# Side-chain swaps in a minibinder against a tRNA ligase-type domain

Target sequence: AIESSHDERGCVWPRELAPFELEIIISNHKDAAAVEFAEKLYEQCRERGIRVLLDDRAERFGVKMNDFELMGFPYAVLAGKALAEGSVEFITRAGLKRQSVSADEILKFIEKKLAEKN

Starting binder sequence: SDEIEELEYLLGFVKEPGAKKRLAKLVALARRLAKKHPDKKFTKDFIAMVKEAIEAEIAAENS

Here is the predicted structure of the unmutated complex.
């Protein structure tokens, strides 16, 4: 079988070449609940051998999203306001698809996505 | 600054044009992060990641 090392835009890393598999983005660095959740998820991912980067900068959300796009990692989780309602956003870089996922299920969801070899 | 200079030095060994262009964008981002957020773990992790990516590309080109 022939593996593709390109995406439709020519800027997304193939997973086997990507330095990180997942980025966790804190939408608002002043939101203590989002910070706490993101830091816990980060450590959980690391414990499972997931190559993960945590964006905890004191930067505007738009800057963080633009940098995510530039980095070209396959997935991101946004820890933001939706946590008050028990959910987070999962982003697939290819096509920039966004999905709402229960905060309680996000780790399992991540593992499922990474197992798909996309 | 020494970390960024190392990235720029290593980038000079990448020959494949598409890879070099992509990695150059990551090095430019690393430089901006190092300037604005020098003490953040995010910055240090990203710089280390970019270094690994450059080194892996060099190794792949020379195998």
């Amino acid at each position: 079988a022939i593996e593709s090392s390109h995406d439709e835009r020519g800027c997304v890393w193939p997973r086997e070449l990507a330095p990180f598999e997942l980025e966790i983005i804190i939408s608002n660095h002043k939101d203590a609940a989002a910070v706490e959740f993101a830091e816990k998820l980060y450590e959980q991912c690391r414990e499972r051998g997931i190559r993960v980067l945590l964006d905890d900068r004191a930067e505007r959300f738009g800057v963080k999203m633009n940098d995510f796009e530039l980095m070209g990692f396959p997935y991101a989780v946004l820890a933001g306001k939706a946590l008050a309602e028990g959910s987070v956003e999962f982003i697939t870089r290819a096509g920039l698809k966004r999905q709402s996922v229960s905060a309680d299920e996000i780790l399992k969801f991540i593992e499922k996505k990474l197992a798909e070899k996309n | 600054s020494d970390e960024i200079e190392e990235l720029e030095y290593l980038l000079g060994f990448v020959k494949e044009p598409g890879a070099k262009k992509r990695l150059a964008k990551l090095v430019a981002l690393a430089r901006r992060l190092a300037k604005k957020h020098p003490d953040k773990k995010f910055t240090k992790d990203f710089i280390a990641m970019v270094k690994e990516a450059i080194e892996a590309e060099i190794a792949a080109e020379n195998s």

The target is a His/Gly/Thr/Pro-type tRNA ligase C-terminal domain-containing protein from an uncultured Campylobacter species. Its site combines a hydrophobic surface (Trp13, Pro19, Phe20, Leu53, Leu54, Leu70, Met71, Phe73) with a polar part (Tyr42, Asp55, Asp56, Arg57, Glu59, Asp67). The 63-residue binder meets it with helix 2, helix 3 and the loop between them.

All structures here are computed, and each effect on binding reflects a model's assessment of the interface rather than a measurement.

## L26Y/K41M

Problem: What happens when binder Leu26 in helix 2 becomes tyrosine and Lys41 in helix 3 becomes methionine?

Solution: The variant is predicted to bind worse. Tyr26 keeps leucine's contacts with target Trp13 and Met71, adding hydrogen bonds to Trp13 and the Met71 backbone. Met41 rests against target Tyr42, as lysine does. Elsewhere, binder Glu52 loses its salt bridge to target Arg51. New hydrogen bonds evidently guarantee nothing, and the start remains the running best.

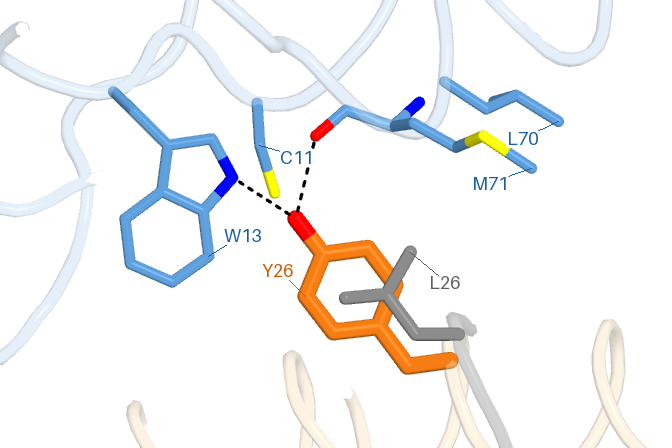
L26Y near target Trp13 and Met71, with the old side chain gray, the new one orange and target residues blue. Here and below, any dashes link polar atoms that lie close in one sampled model; only those that persist from model to model count as bonds in the text.

## H37N/F42A

Problem: How does the binder fare with asparagine for loop residue His37 and alanine for Phe42 in helix 3?

Solution: This is a predicted loss. Phe42 spans target Leu53, Leu54, Asp55, Arg57 and Met71, whereas alanine, in a shifted pose, reaches only Tyr42 and Leu54. Asn37 stays against target Arg57 but trades histidine's hydrogen bond to Glu59 for one to Asp56. Binder Phe46 also leaves target Met71. Thinner packing is a plausible cause, though neither swap is isolated.

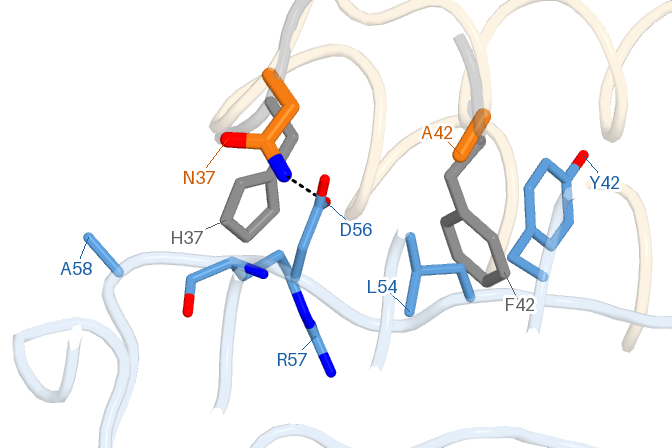
H37N/F42A near target Tyr42, Leu54, Asp56 and Arg57, with the old binder laid onto the new pose.

## L29I

Problem: Does it matter whether binder position 29, in helix 2, holds leucine or isoleucine?

Solution: Predicted binding is about the same. Isoleucine keeps the contact with target Met71 and also reaches Leu70. Either hydrophobic shape seems to suit this patch, and the running best keeps leucine.

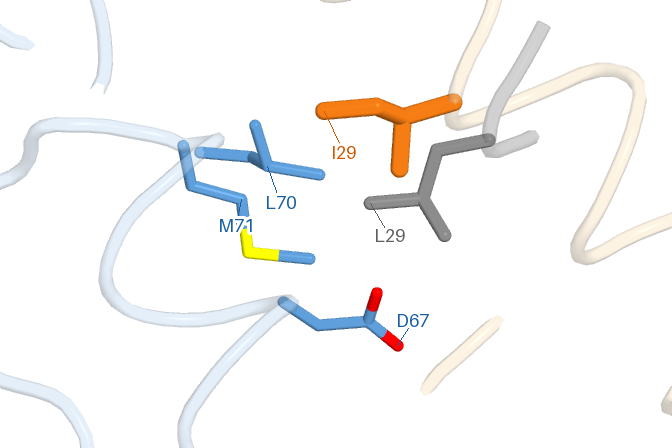
L29I beside target Asp67, Leu70 and Met71.

## F42H

Problem: What follows from giving binder position 42 the smaller, more polar ring of histidine?

Solution: The swap is computed to be unfavorable. Histidine still lies along target Leu53, Leu54, Asp55 and Arg57 but misses Met71, and the salt bridge from binder Glu52 to target Arg51 disappears. The larger, nonpolar phenyl ring probably fills this space better.

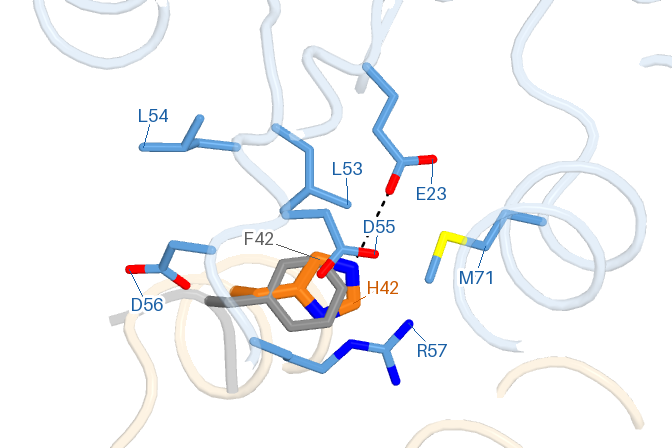
F42H among target Leu53, Leu54, Asp55, Arg57 and Met71.

## F42D

Problem: What if binder Phe42 becomes a negatively charged aspartate?

Solution: The result is a large predicted loss. The binder can no longer be placed reliably, so no new contacts can be read. Pairing with target Arg57 might look attractive, but a short carboxylate is costly to strip of water and probably cannot replace a ring against target Leu53 and Met71.

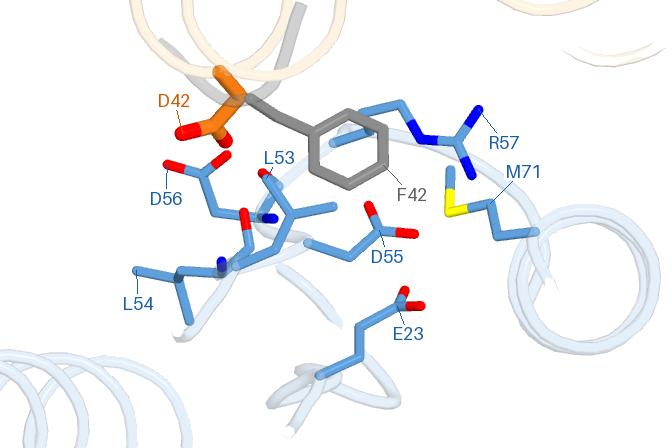
F42D laid onto the earlier design's pose, near target Leu53, Asp55, Arg57 and Met71.

## F42Q

Problem: How does glutamine, polar but uncharged, compare with binder Phe42?

Solution: It is predicted to bind far worse, and the modelled complex is too uncertain to interpret. Since glutamine is neutral, charge alone is unlikely to explain the aspartate result. Both swaps remove the ring's broad nonpolar surface.

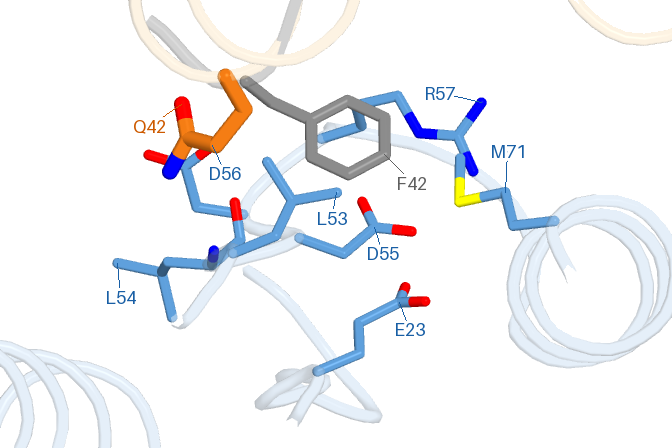
F42Q laid onto the earlier design's pose, near target Leu53, Leu54, Arg57 and Met71.

## F42D/F46Y

Problem: What happens when aspartate at binder position 42 comes with tyrosine for Phe46, one turn along helix 3?

Solution: The pair is predicted to impair binding severely. Both original rings touch target Met71, while the variant has no dependable placement. F42D alone already has this effect, so we learn little about Tyr46.

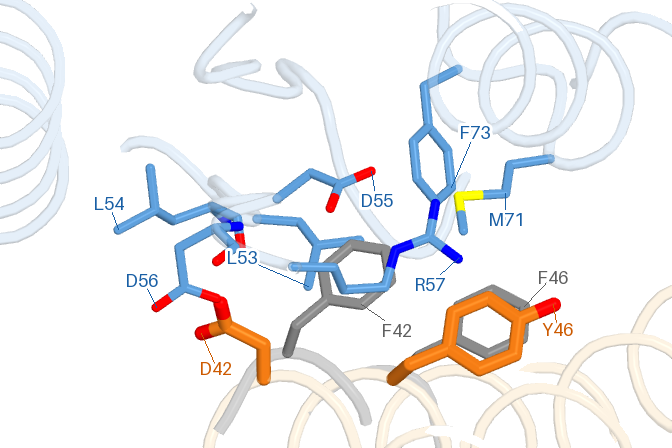
F42D/F46Y laid onto the earlier design's pose, near target Leu53, Arg57, Met71 and Phe73.

## S63Q

Problem: What does glutamine do in place of the binder's C-terminal Ser63?

Solution: The swap is computed to be neutral and is not kept. Neither side chain makes lasting contact with the target, which fits the outcome.

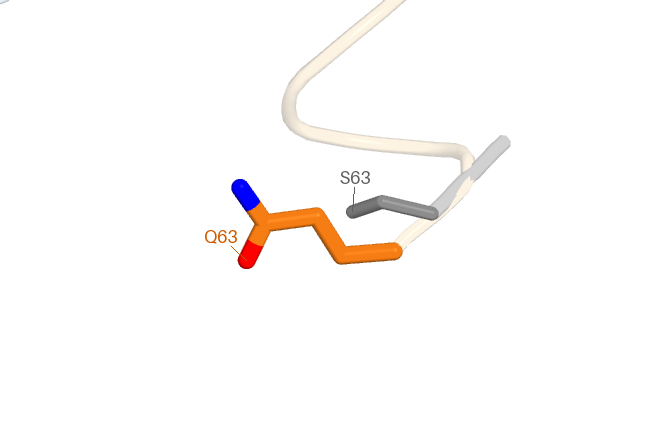
S63Q, with no target residue close enough to be drawn.

## R32L/A53V

Problem: How does a more hydrophobic binder fare, with leucine for Arg32 in helix 2 and valine for Ala53 in helix 3?

Solution: It is predicted to bind far worse. Arg32 forms a salt bridge with target Asp67, despite sitting near the like-charged Arg57, while leucine finds no steady partner. Val53 presses against target Trp13 and Pro19, which alanine only grazes. The pose shifts, and binder Glu52 parts from target Arg51. Lost charge pairing or crowding by valine could be responsible.

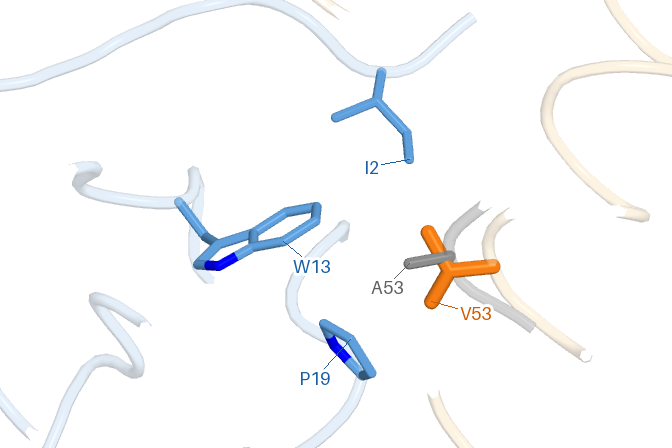
A53V beside target Ile2, Trp13 and Pro19.

## F42S

Problem: What is the effect of a small serine in place of binder Phe42?

Solution: Serine is computed to be strongly unfavorable, and no trustworthy bound arrangement emerges. Its short, polar side chain presumably leaves bare much of the target surface that phenylalanine covers, including Leu53 and Met71.

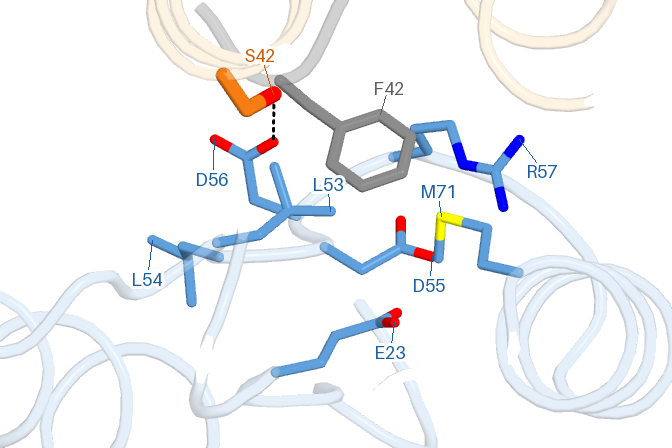
F42S with target Leu53, Leu54, Asp55, Arg57 and Met71.

## R22L/L26F

Problem: What if binder helix 2 takes leucine for Arg22 and phenylalanine for Leu26?

Solution: A predicted loss follows. Arg22 only brushes target Cys11 and Val12, whereas Leu22 settles against Ile2 and Cys11. Phe26 keeps target Trp13 and Met71 and adds Cys11. However, the binder moves and its Glu52 loses the salt bridge to target Arg51. Both variants with a ring at position 26 fall behind, hinting that leucine fits better, but each carries another swap.

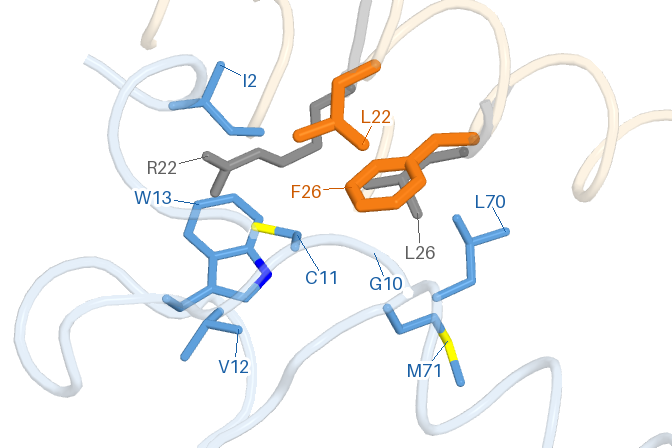
R22L/L26F near target Ile2, Cys11, Trp13 and Met71.

## F46K

Problem: How does lysine compare with binder Phe46 in helix 3?

Solution: It is predicted to impair binding greatly. Phe46 lies against target Met71, but with lysine the binder's position becomes uncertain. The likely reason is that a charged amine replaces a ring in nonpolar surroundings.

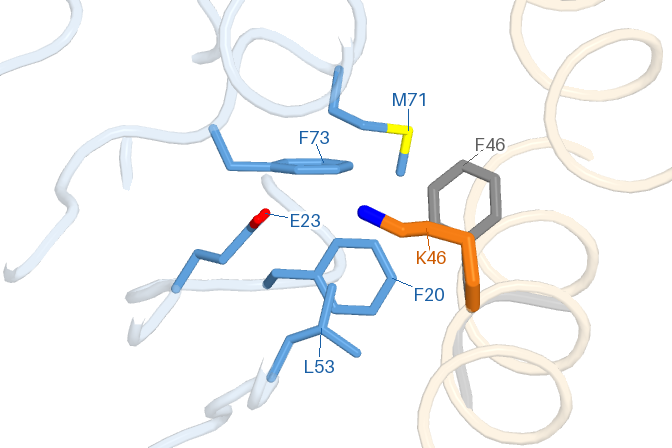
F46K with target Phe20, Leu53, Met71 and Phe73.

## K40S

Problem: What comes of serine for Lys40, in the binder loop before helix 3?

Solution: This is a predicted gain, and the variant becomes the running best. Lysine skims target Asp56 and Arg57, and serine skims only Arg57, so the contacts do not explain the result. Removing a positive charge near that arginine may help, or serine may suit the turn into the helix.

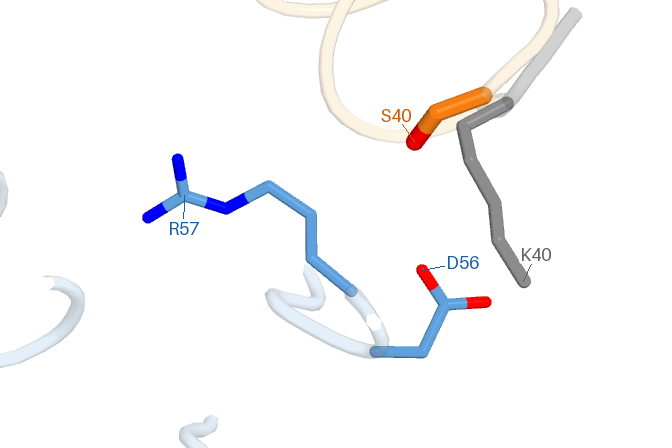
K40S near target Asp56 and Arg57.

## D45E

Problem: With Ser40 in place, what does lengthening binder Asp45 in helix 3 to glutamate do?

Solution: Predicted binding is essentially unchanged. In the running best, Asp45 lightly touches target Phe20, Tyr42 and Leu53, while glutamate hydrogen bonds to Tyr42. That bond may merely replace one to water. Asp45 stays.

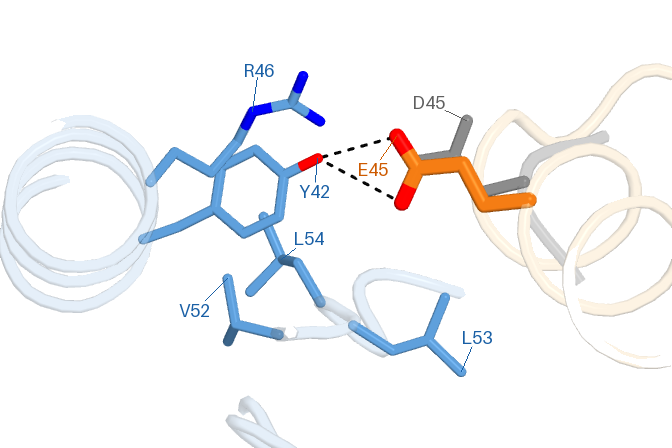
D45E near target Tyr42, Arg46 and Leu53.

## R22K/L33M

Problem: What about lysine for Arg22 and methionine for Leu33, both in binder helix 2?

Solution: The pair is computed to be neutral. Arg22 has only glancing contact with target Gly10 and Trp13, whereas lysine lies against Trp13 and hydrogen bonds to Ser4. Met33 firms up leucine's faint contacts with target Asp67 and Met71, and binder Leu29 reaches target Leu70. These added contacts bring no predicted benefit, and neither swap is kept.

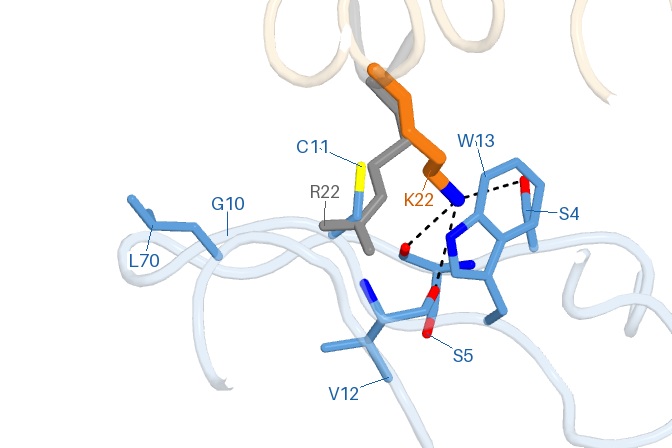
R22K near target Ser4, Gly10 and Trp13.

## F42V/E52R

Problem: What happens when binder helix 3 carries valine for Phe42 and arginine for Glu52?

Solution: The variant is predicted to bind worse. Valine holds target Leu54, Asp55 and Arg57 but misses Leu53 and Met71. Glu52 has no steady partner in this running best, and Arg52 merely grazes target Pro19 and Phe20. Hydrogen bonds appear from binder Lys41 and Asp45 to target Asp56 and Tyr42, respectively, while binder Lys36 loses packing against target Glu59. Valine's short reach is the likelier cause, though it is not tested alone.

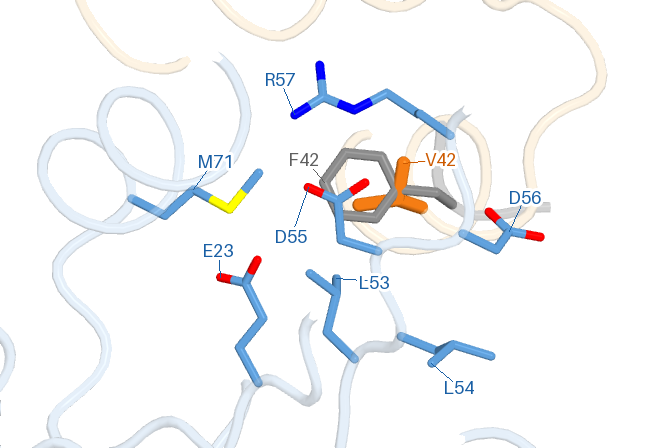
F42V among target Leu53, Leu54, Asp55, Arg57 and Met71.

## K41E/A53P

Problem: How do glutamate for Lys41 and proline for Ala53, both in helix 3, affect the binder?

Solution: Together they are computed to be unfavorable. Lys41 leans on target Tyr42 and hydrogen bonds to it, and glutamate does neither. Pro53 meets target Trp13 more fully than alanine, and binder Leu23 gains target Ile2. The lost tyrosine contact could matter, as could proline's tendency to strain a helix.

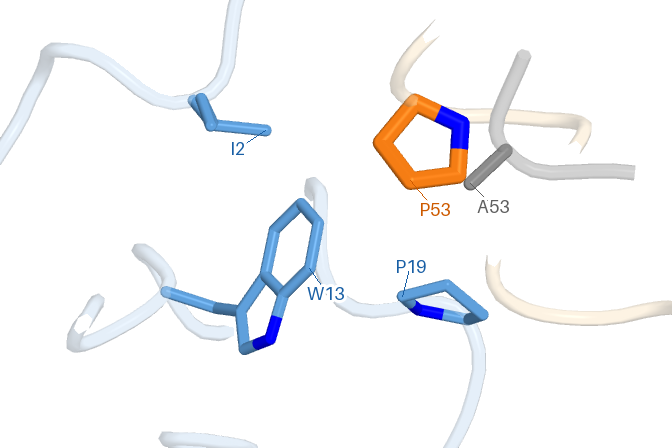
A53P beside target Ile2, Trp13 and Pro19.

## A28R/T43V

Problem: What results from arginine for binder Ala28 in helix 2 and valine for Thr43 in helix 3?

Solution: The pair is predicted to improve binding and joins K40S in the running best. Neither position steadily touches the target, before or after, yet the pose shifts. Binder Leu29 gains target Leu70, and binder Phe46 gains target Leu53. Binder Arg32 is no longer close to the like charge of target Arg57, while binder Lys36 and Lys41 give up packing against target Glu59 and Tyr42, respectively. The effect appears indirect, perhaps through how the helices sit, and cannot be assigned to either swap.

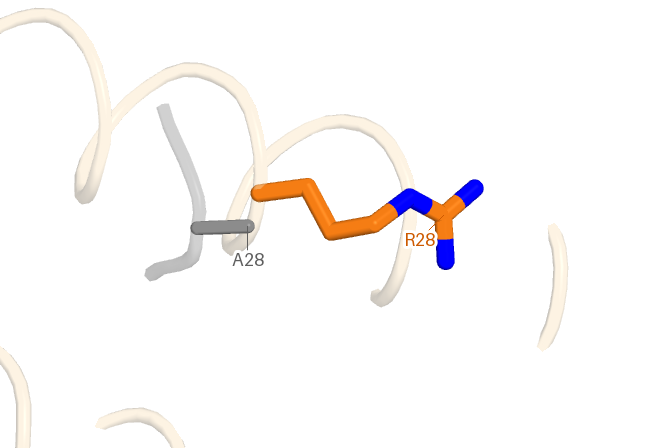
A28R, with no target residue close enough to be drawn.

## F42H on the A28R/K40S/T43V background

Problem: How does histidine at binder position 42 fare in this running best?

Solution: It brings a large predicted loss, so Phe42 stays. Histidine retains target Leu53, Leu54, Asp55 and Arg57 and gains a hydrogen bond to Glu23, while binder Phe46 picks up target Phe20. Once again, however, histidine misses target Met71, which suggests that a polar bond is a poor substitute for nonpolar coverage here.

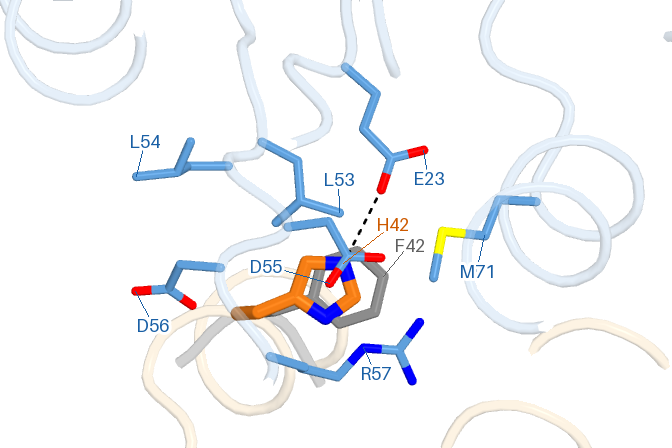
F42H among target Glu23, Leu53, Leu54, Arg57 and Met71.

## What the target wants from a binder

The best design overall carries A28R/K40S/T43V and is predicted to bind far better than the start, with a confidently modelled interface.

Final sequence: SDEIEELEYLLGFVKEPGAKKRLAKLVRLARRLAKKHPDSKFVKDFIAMVKEAIEAEIAAENS

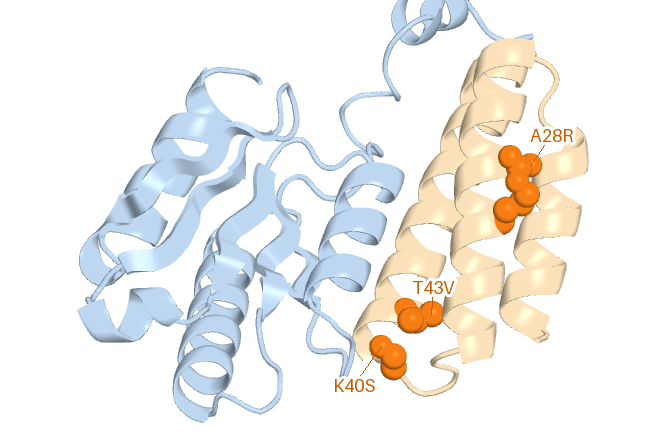
The final complex, with the target pale blue, the binder pale orange and the side chains changed by A28R/K40S/T43V as orange spheres.

Above all, the predictions favor large nonpolar rings at binder positions 42 and 46, covering target Leu53 and Met71. Every variant that replaces either phenylalanine is a predicted loss. Around them, the best model sets binder Leu23, Leu26 and Ala53 against target Trp13, binder Leu29 against target Leu70 and Met71, and binder Met49 against target Phe20 and Phe73. Isoleucine also serves at position 29, while positions 23 and 49 are untested.

At the polar edge, the favored design pairs binder Arg32 with target Asp67, binder Lys36 and His37 with target Glu59, and binder Lys41 with target Tyr42. Support for these is weaker, since none is swapped alone.

The predictions argue against small, polar or charged residues at binder position 42 and against lysine at 46. More tentatively, they disfavor rings at 26 and valine or proline at 53. They favor keeping the hydrophobic center intact and adjusting positions that hardly touch the target, as with serine at 40 and the combination of Arg28 and Val43.